# Tuning a minibinder against a DUF302 protein

The surface this binder covers, on a DUF302 domain-containing protein from Desulfovibrio vulgaris, is built from several helices and the loops beside them. Prolines, methionines and a leucine offer nonpolar patches, with lysines, an arginine and acidic side chains scattered among them.

Target sequence: MNAPSPVHHCNAPAEVVWQRVLSMLETLGATVFCTVDHAANASKAGMELPFCRVAIFGKAEVGTPLMQTAPDIALDLPLRCMVREDAGRTVFIHLSPERLAKEYGIPDDHPSLRMMQGALRKLTAAAQGHTA

Starting design, a 93-residue minibinder: SHHLSDEEIDREFERILRELLREYGFSEEAFERFLGKLAYTKEELREGYRATVRYAERYREIELIKAMIAYFRSIFEAARRLAAREGVDLRRR

This is the structural model for those sequences.
């Protein structure tokens, strides 16, 4: 079971934070494989959900070595991050590479974990409005 | 068995970087400028390379060094795309 990152609070509307995240993914050269708009899906089903969007993203150069080390990790790759509204506040959440590695027996000094941690740090900073 | 020193690893990193600069047609100064625009630093790449070599030594995983070089290529490709969008001469500072 994969636990998410700590909740990161963002001082901007969710749509703005979402656009910051997508822009940083492009800057980093990551592939966005798909996005999921849970609020739109809920609305189509006649139900309500606050803003909630997930991006599924990665680079083969980062993920492939992890899958070579522990093939079953492919079930939980590529990485995911989410922007959602929580009681009128915007939050950013992502998978924890450290907890993912623990679940699949990846050594904690595996170089792909360092790369994932770096990318997620940059994404979190961007979500919070700290990019130039 | 033989373990590379940090200095030996850093020299190998610089050699790889020079080869990629030549392959992609970047001056070092232009590459570092675009690297910053892509939210990377040269030190981050160096630290990543060193960590990769240490891991490969510990776990006998030589193919990870190739994966790290492929990762560097992906960053060079992103830098080349950005430079093309801006119309910037790769050989200029």

The binder's third helix lies along the target's stretch from Pro107 to Arg114 and also reaches Lys122. Its fourth helix covers target Lys59, Val62, Pro65 and Met115, while the loop before the third helix meets target Met24 and Leu28. All structures here are computed rather than measured, as is every verdict on whether a mutation strengthens, weakens or preserves binding. Each variant is compared with its parent, the best design so far.

1. L64I changes a leucine in the binder's fourth helix that rests against target Pro65 and Pro111. The variant ranks better and becomes the parent. Ile64 touches the same prolines, and binder Tyr59 gains a hydrogen bond to target Asp109. Isoleucine branches closer to the backbone, which may suit the space between the proline rings and help neighboring residues settle.

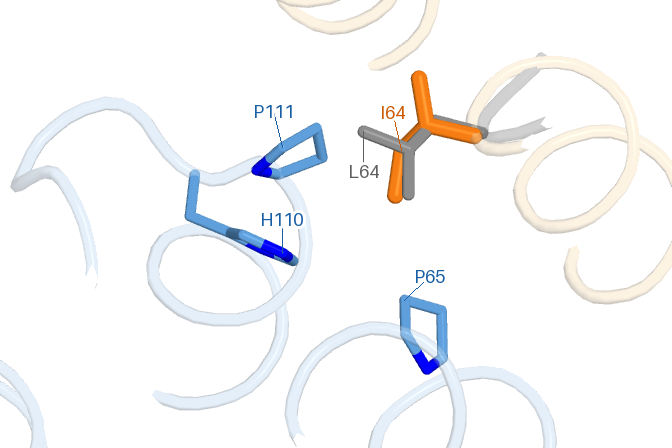
L64I with target Pro65, His110 and Pro111, showing the old side chain in gray, the new one in orange and the target's residues in blue. Each close-up shows one of several predicted models, with close polar atoms joined by dashes; the text follows the consensus of the predictions, so the two can differ.

2. Y40I replaces a binder loop tyrosine that lies against target Leu28 and hydrogen-bonds to its backbone. Predicted affinity falls, and the parent stays. Ile40 makes neither contact and only grazes target Lys122. A shorter, purely nonpolar side chain probably lacks both the reach and the hydrogen-bonding ability that suit this spot.

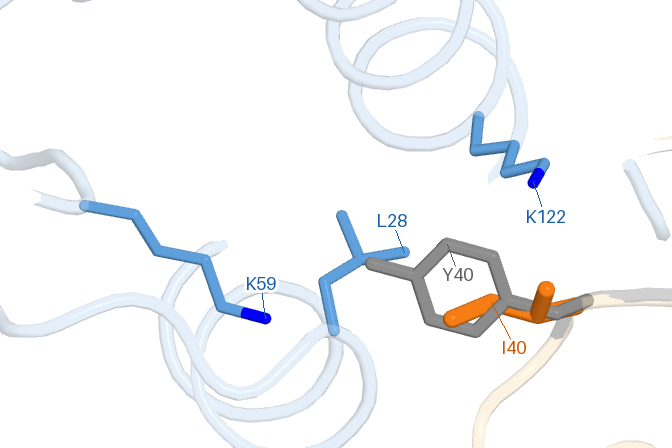
Y40I with target Leu28, Lys59 and Lys122.

3. E44G removes the side chain of a glutamate in the binder's third helix that forms a salt bridge with target Lys122. This variant is predicted to bind more weakly and is dropped. Gly44 has no lasting contact with the target. Elsewhere, binder Leu38 meets target Thr27, binder Ala39 leans on target Lys122, and binder Arg85 pairs with target Glu26. These gains apparently cannot offset the lost charge pair, and glycine may also loosen the helix.

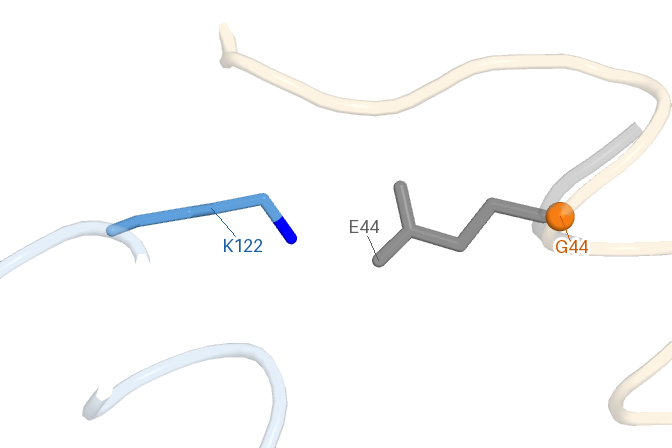
E44G beside target Lys122.

4. A67N puts a polar amide in place of a fourth-helix alanine that only brushes target Glu61 and Pro65. Predicted binding is essentially unchanged, so the alanine stays. Asn67 sits against target Pro65 and hydrogen-bonds to target Gln68, but binder Ile64 loses its own contact with that proline. The gain and the loss may simply cancel.

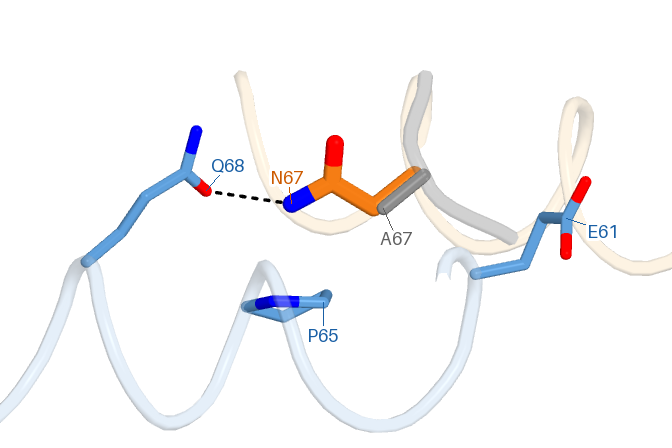
A67N with target Glu61, Pro65 and Gln68.

5. Y71F takes the hydroxyl off a fourth-helix tyrosine nestled among target Lys59, Glu61, Val62 and Met115. The variant ranks about level with the parent and is not kept. Phe71 touches the same residues, suggesting that the ring does the work here. Binder Tyr40 loses its hydrogen bond to the backbone of target Leu28, at no evident cost.

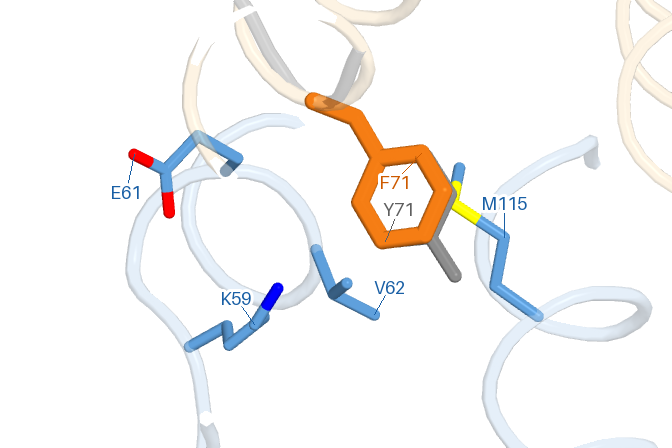
Y71F among target Lys59, Glu61, Val62 and Met115.

6. A70E introduces a negative charge at a fourth-helix alanine in glancing contact with target Glu61. Predicted affinity holds about steady, and the parent is retained. Glu70 also just skims Glu61, while binder Tyr71 loses its packing against that residue. Like charges can repel, but these may have enough room to avoid each other.

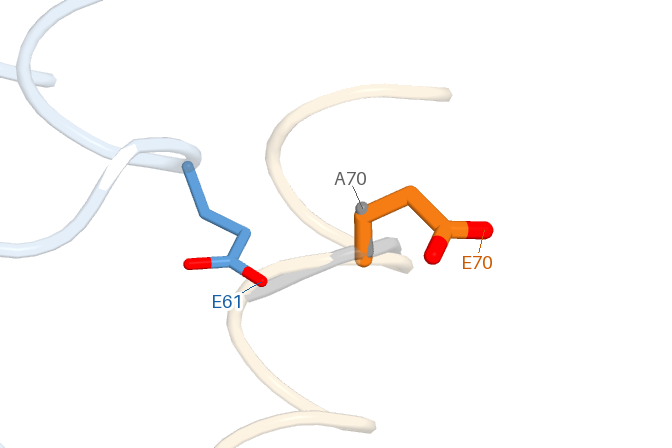
A70E near target Glu61.

7. A70L gives the same binder alanine, at the fringe of target Glu61, a larger nonpolar side chain. The variant is predicted to bind about as well as the parent and is set aside. Leu70 makes only marginal contact with Glu61. Since neither charge nor bulk has much effect, this position probably faces mostly toward solvent.

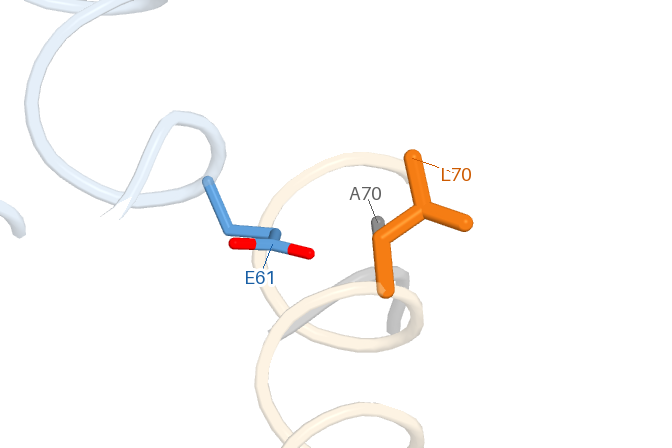
A70L near target Glu61.

8. Y55V swaps in valine for a third-helix tyrosine that spreads across target Pro107, Asp109, His110 and Pro111. It ranks far worse and is discarded. The variant cannot be placed reliably on the target, so its contacts are unknown. Aromatic rings stack well against prolines, and a small branched side chain probably cannot span this patch.

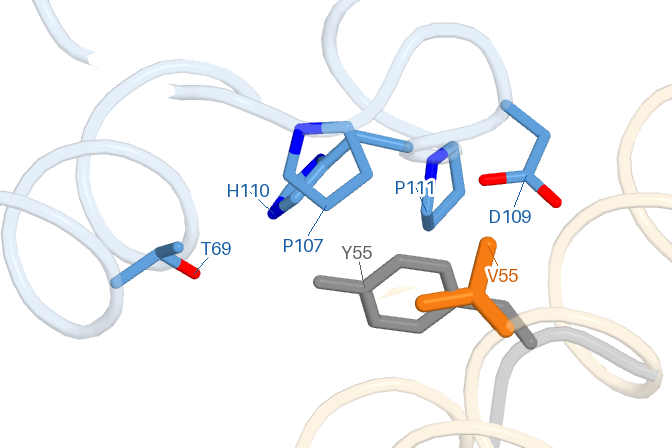
Y55V with target Thr69, Pro107, Asp109, His110 and Pro111.

9. Y40H exchanges the binder's loop tyrosine, which touches target Leu28 and bonds to its backbone, for histidine. Predicted binding is about the same, and the tyrosine is kept. His40 gives up Leu28 and hydrogen-bonds to target Lys122 instead. Set beside the isoleucine result, this suggests that a flat, polar ring suits the position even when its partner changes.

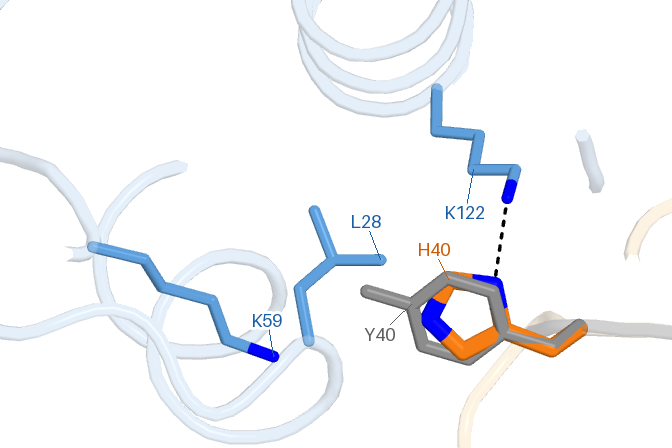
Y40H with target Leu28, Lys59 and Lys122.

10. I75K places a positive charge where a fourth-helix isoleucine lightly touches target Lys59. Predicted binding is reduced, leaving the parent in place. Lys75 hydrogen-bonds to the backbone of target Leu28, while binder Tyr40 loses that bond and gains contact with target Lys122. The bond from binder Tyr59 to target Asp109 also disappears. The lysine seems to displace an existing interaction, and its charge may be unwelcome near target Lys59.

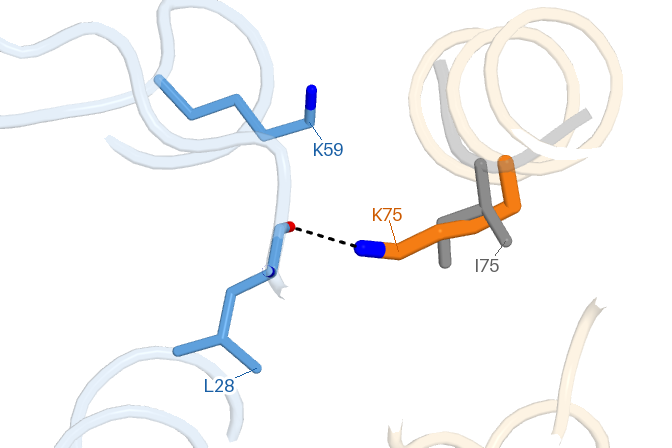
I75K with target Leu28 and Lys59.

11. Y55L substitutes leucine for the binder tyrosine that covers target Pro107, Asp109, His110 and Pro111. Predicted affinity falls sharply, and the mutation is not carried forward. As with valine, no trustworthy bound arrangement emerges. Leucine is larger than valine and more comfortable in a helix, so the likely problem shared by both is the missing tyrosine ring.

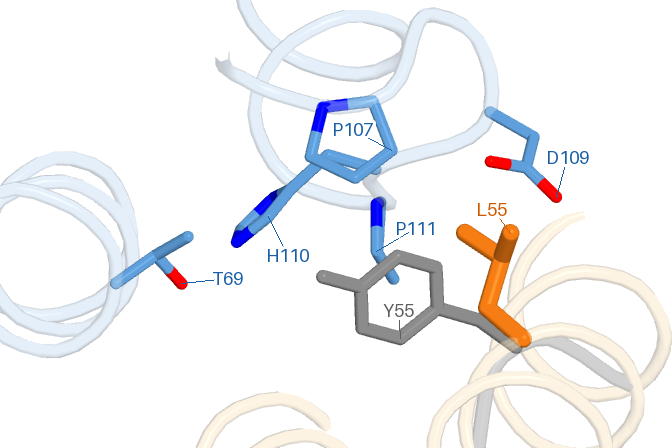
Y55L, laid onto the parent's pose, with target Thr69, Pro107, Asp109, His110 and Pro111.

12. G48D adds an acidic side chain to a third-helix glycine that scarcely reaches target Arg114. The variant is predicted to bind more tightly and becomes the parent, now carrying L64I and G48D. Asp48 forms a salt bridge with Arg114. The gain plausibly comes from giving that arginine an opposite charge without sacrificing contacts elsewhere.

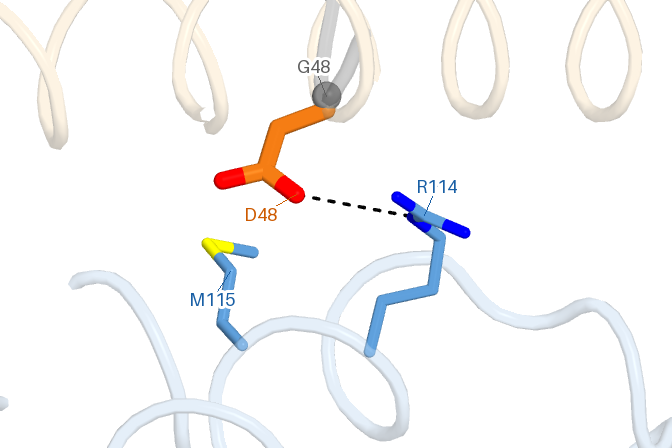
G48D with target Arg114 and Met115.

13. G36P alters a glycine in the binder's second helix that has no consistent contact with the target. Predicted binding is improved, and this variant takes over as the parent. Pro36 also stays clear of the target, but binder Ala70 now rests against target Glu61 and binder Arg85 forms a salt bridge with target Glu26. Contacts at the mutated site do not explain the result. Proline's rigid ring may restrict the backbone in a way that seats the rest of the binder better.

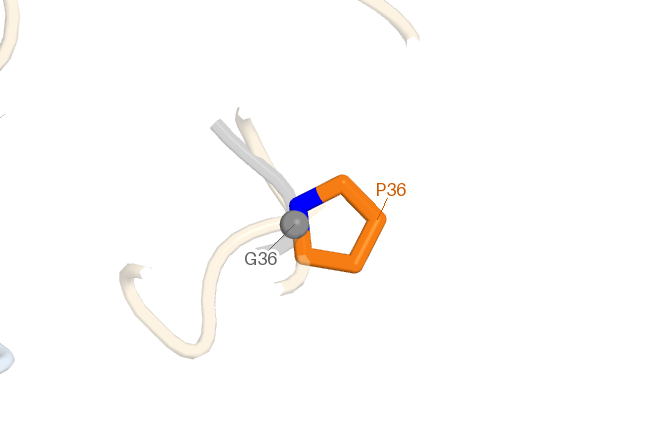
G36P, with no target residue close enough to be drawn.

14. L38V shortens a second-helix leucine that grazes target Thr27 and Leu28. The ranking hardly moves, so the leucine remains. Val38 keeps the same faint contacts, suggesting that the extra length of leucine contributes little at this edge of the interface.

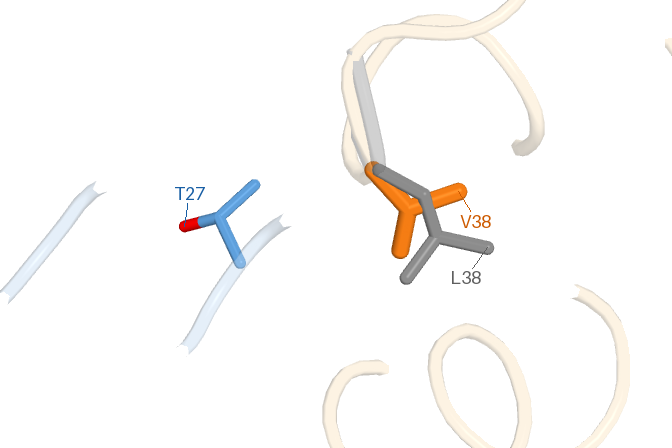
L38V near target Thr27.

15. E44W puts tryptophan in place of the binder glutamate that pairs with target Lys122. This variant is predicted to bind far worse and is rejected. Trp44 lies against the lysine but cannot form a salt bridge, and binder Tyr40 loses a hydrogen bond that it makes to target Lys59 in this parent. Glycine and tryptophan both remove the negative charge, which is probably the common cause, and the bulky ring may also disturb the nearby binder loop.

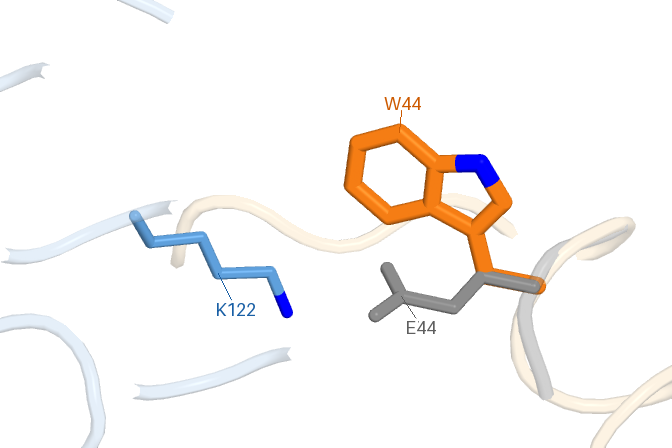
E44W beside target Lys122.

16. L38F brings an aromatic ring to the binder leucine that brushes target Thr27 and Leu28. It ranks worse, and the parent stands. Phe38 makes fuller contact with Thr27, but the hydrogen bond from binder Tyr40 to target Lys59 is lost. Given that valine is tolerated here, the added bulk may be nudging the adjacent loop out of position.

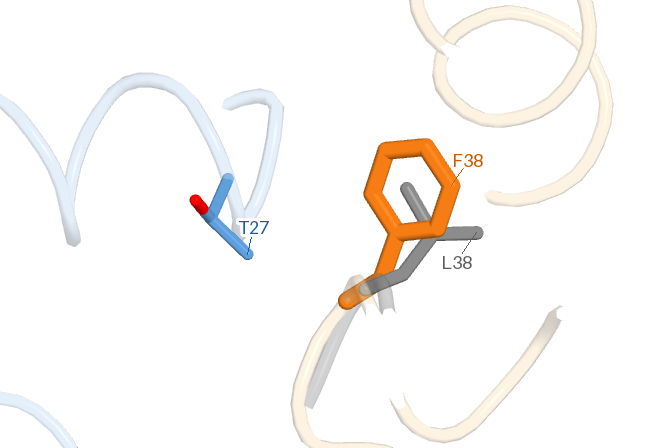
L38F near target Thr27.

The best design overall is variant 13, which combines G36P, G48D and L64I. It ranks far better than the starting design, and its interface is predicted with confidence.

Final sequence: SHHLSDEEIDREFERILRELLREYGFSEEAFERFLPKLAYTKEELREDYRATVRYAERYREIEIIKAMIAYFRSIFEAARRLAAREGVDLRRR

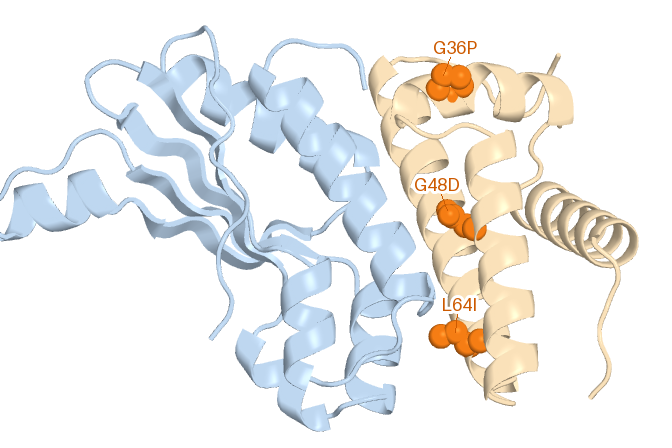
The whole final complex, with the target in pale blue, the binder in pale orange and the side chains that differ from the start as orange spheres.

For this target, the predictions favor nonpolar packing flanked by matched charges. Tyrosine at binder position 55 covers the target's Pro107 to Pro111 stretch, and neither valine nor leucine can stand in for it. Isoleucine is preferred to leucine at binder position 64, against target Pro65 and Pro111. Binder position 71 accepts tyrosine or phenylalanine over target Val62 and Met115, while position 40 does best with a ring that can hydrogen-bond, either tyrosine or histidine.

Acidic side chains are favored at binder positions 44 and 48, facing target Lys122 and Arg114. The final model also pairs binder Glu47, Arg58 and Arg85 with target Arg114, Asp109 and Glu26, respectively, though no variant tests those positions. Away from the contact surface, proline is favored over glycine at binder position 36.

The predictions argue against removing the binder's ring at 55 or its charge at 44, and against isoleucine at 40, lysine at 75 or phenylalanine at 38. The mutations tried at 67 and 70 make little difference. A new contact is not enough to raise predicted affinity on this surface, especially when it comes at the expense of an existing one.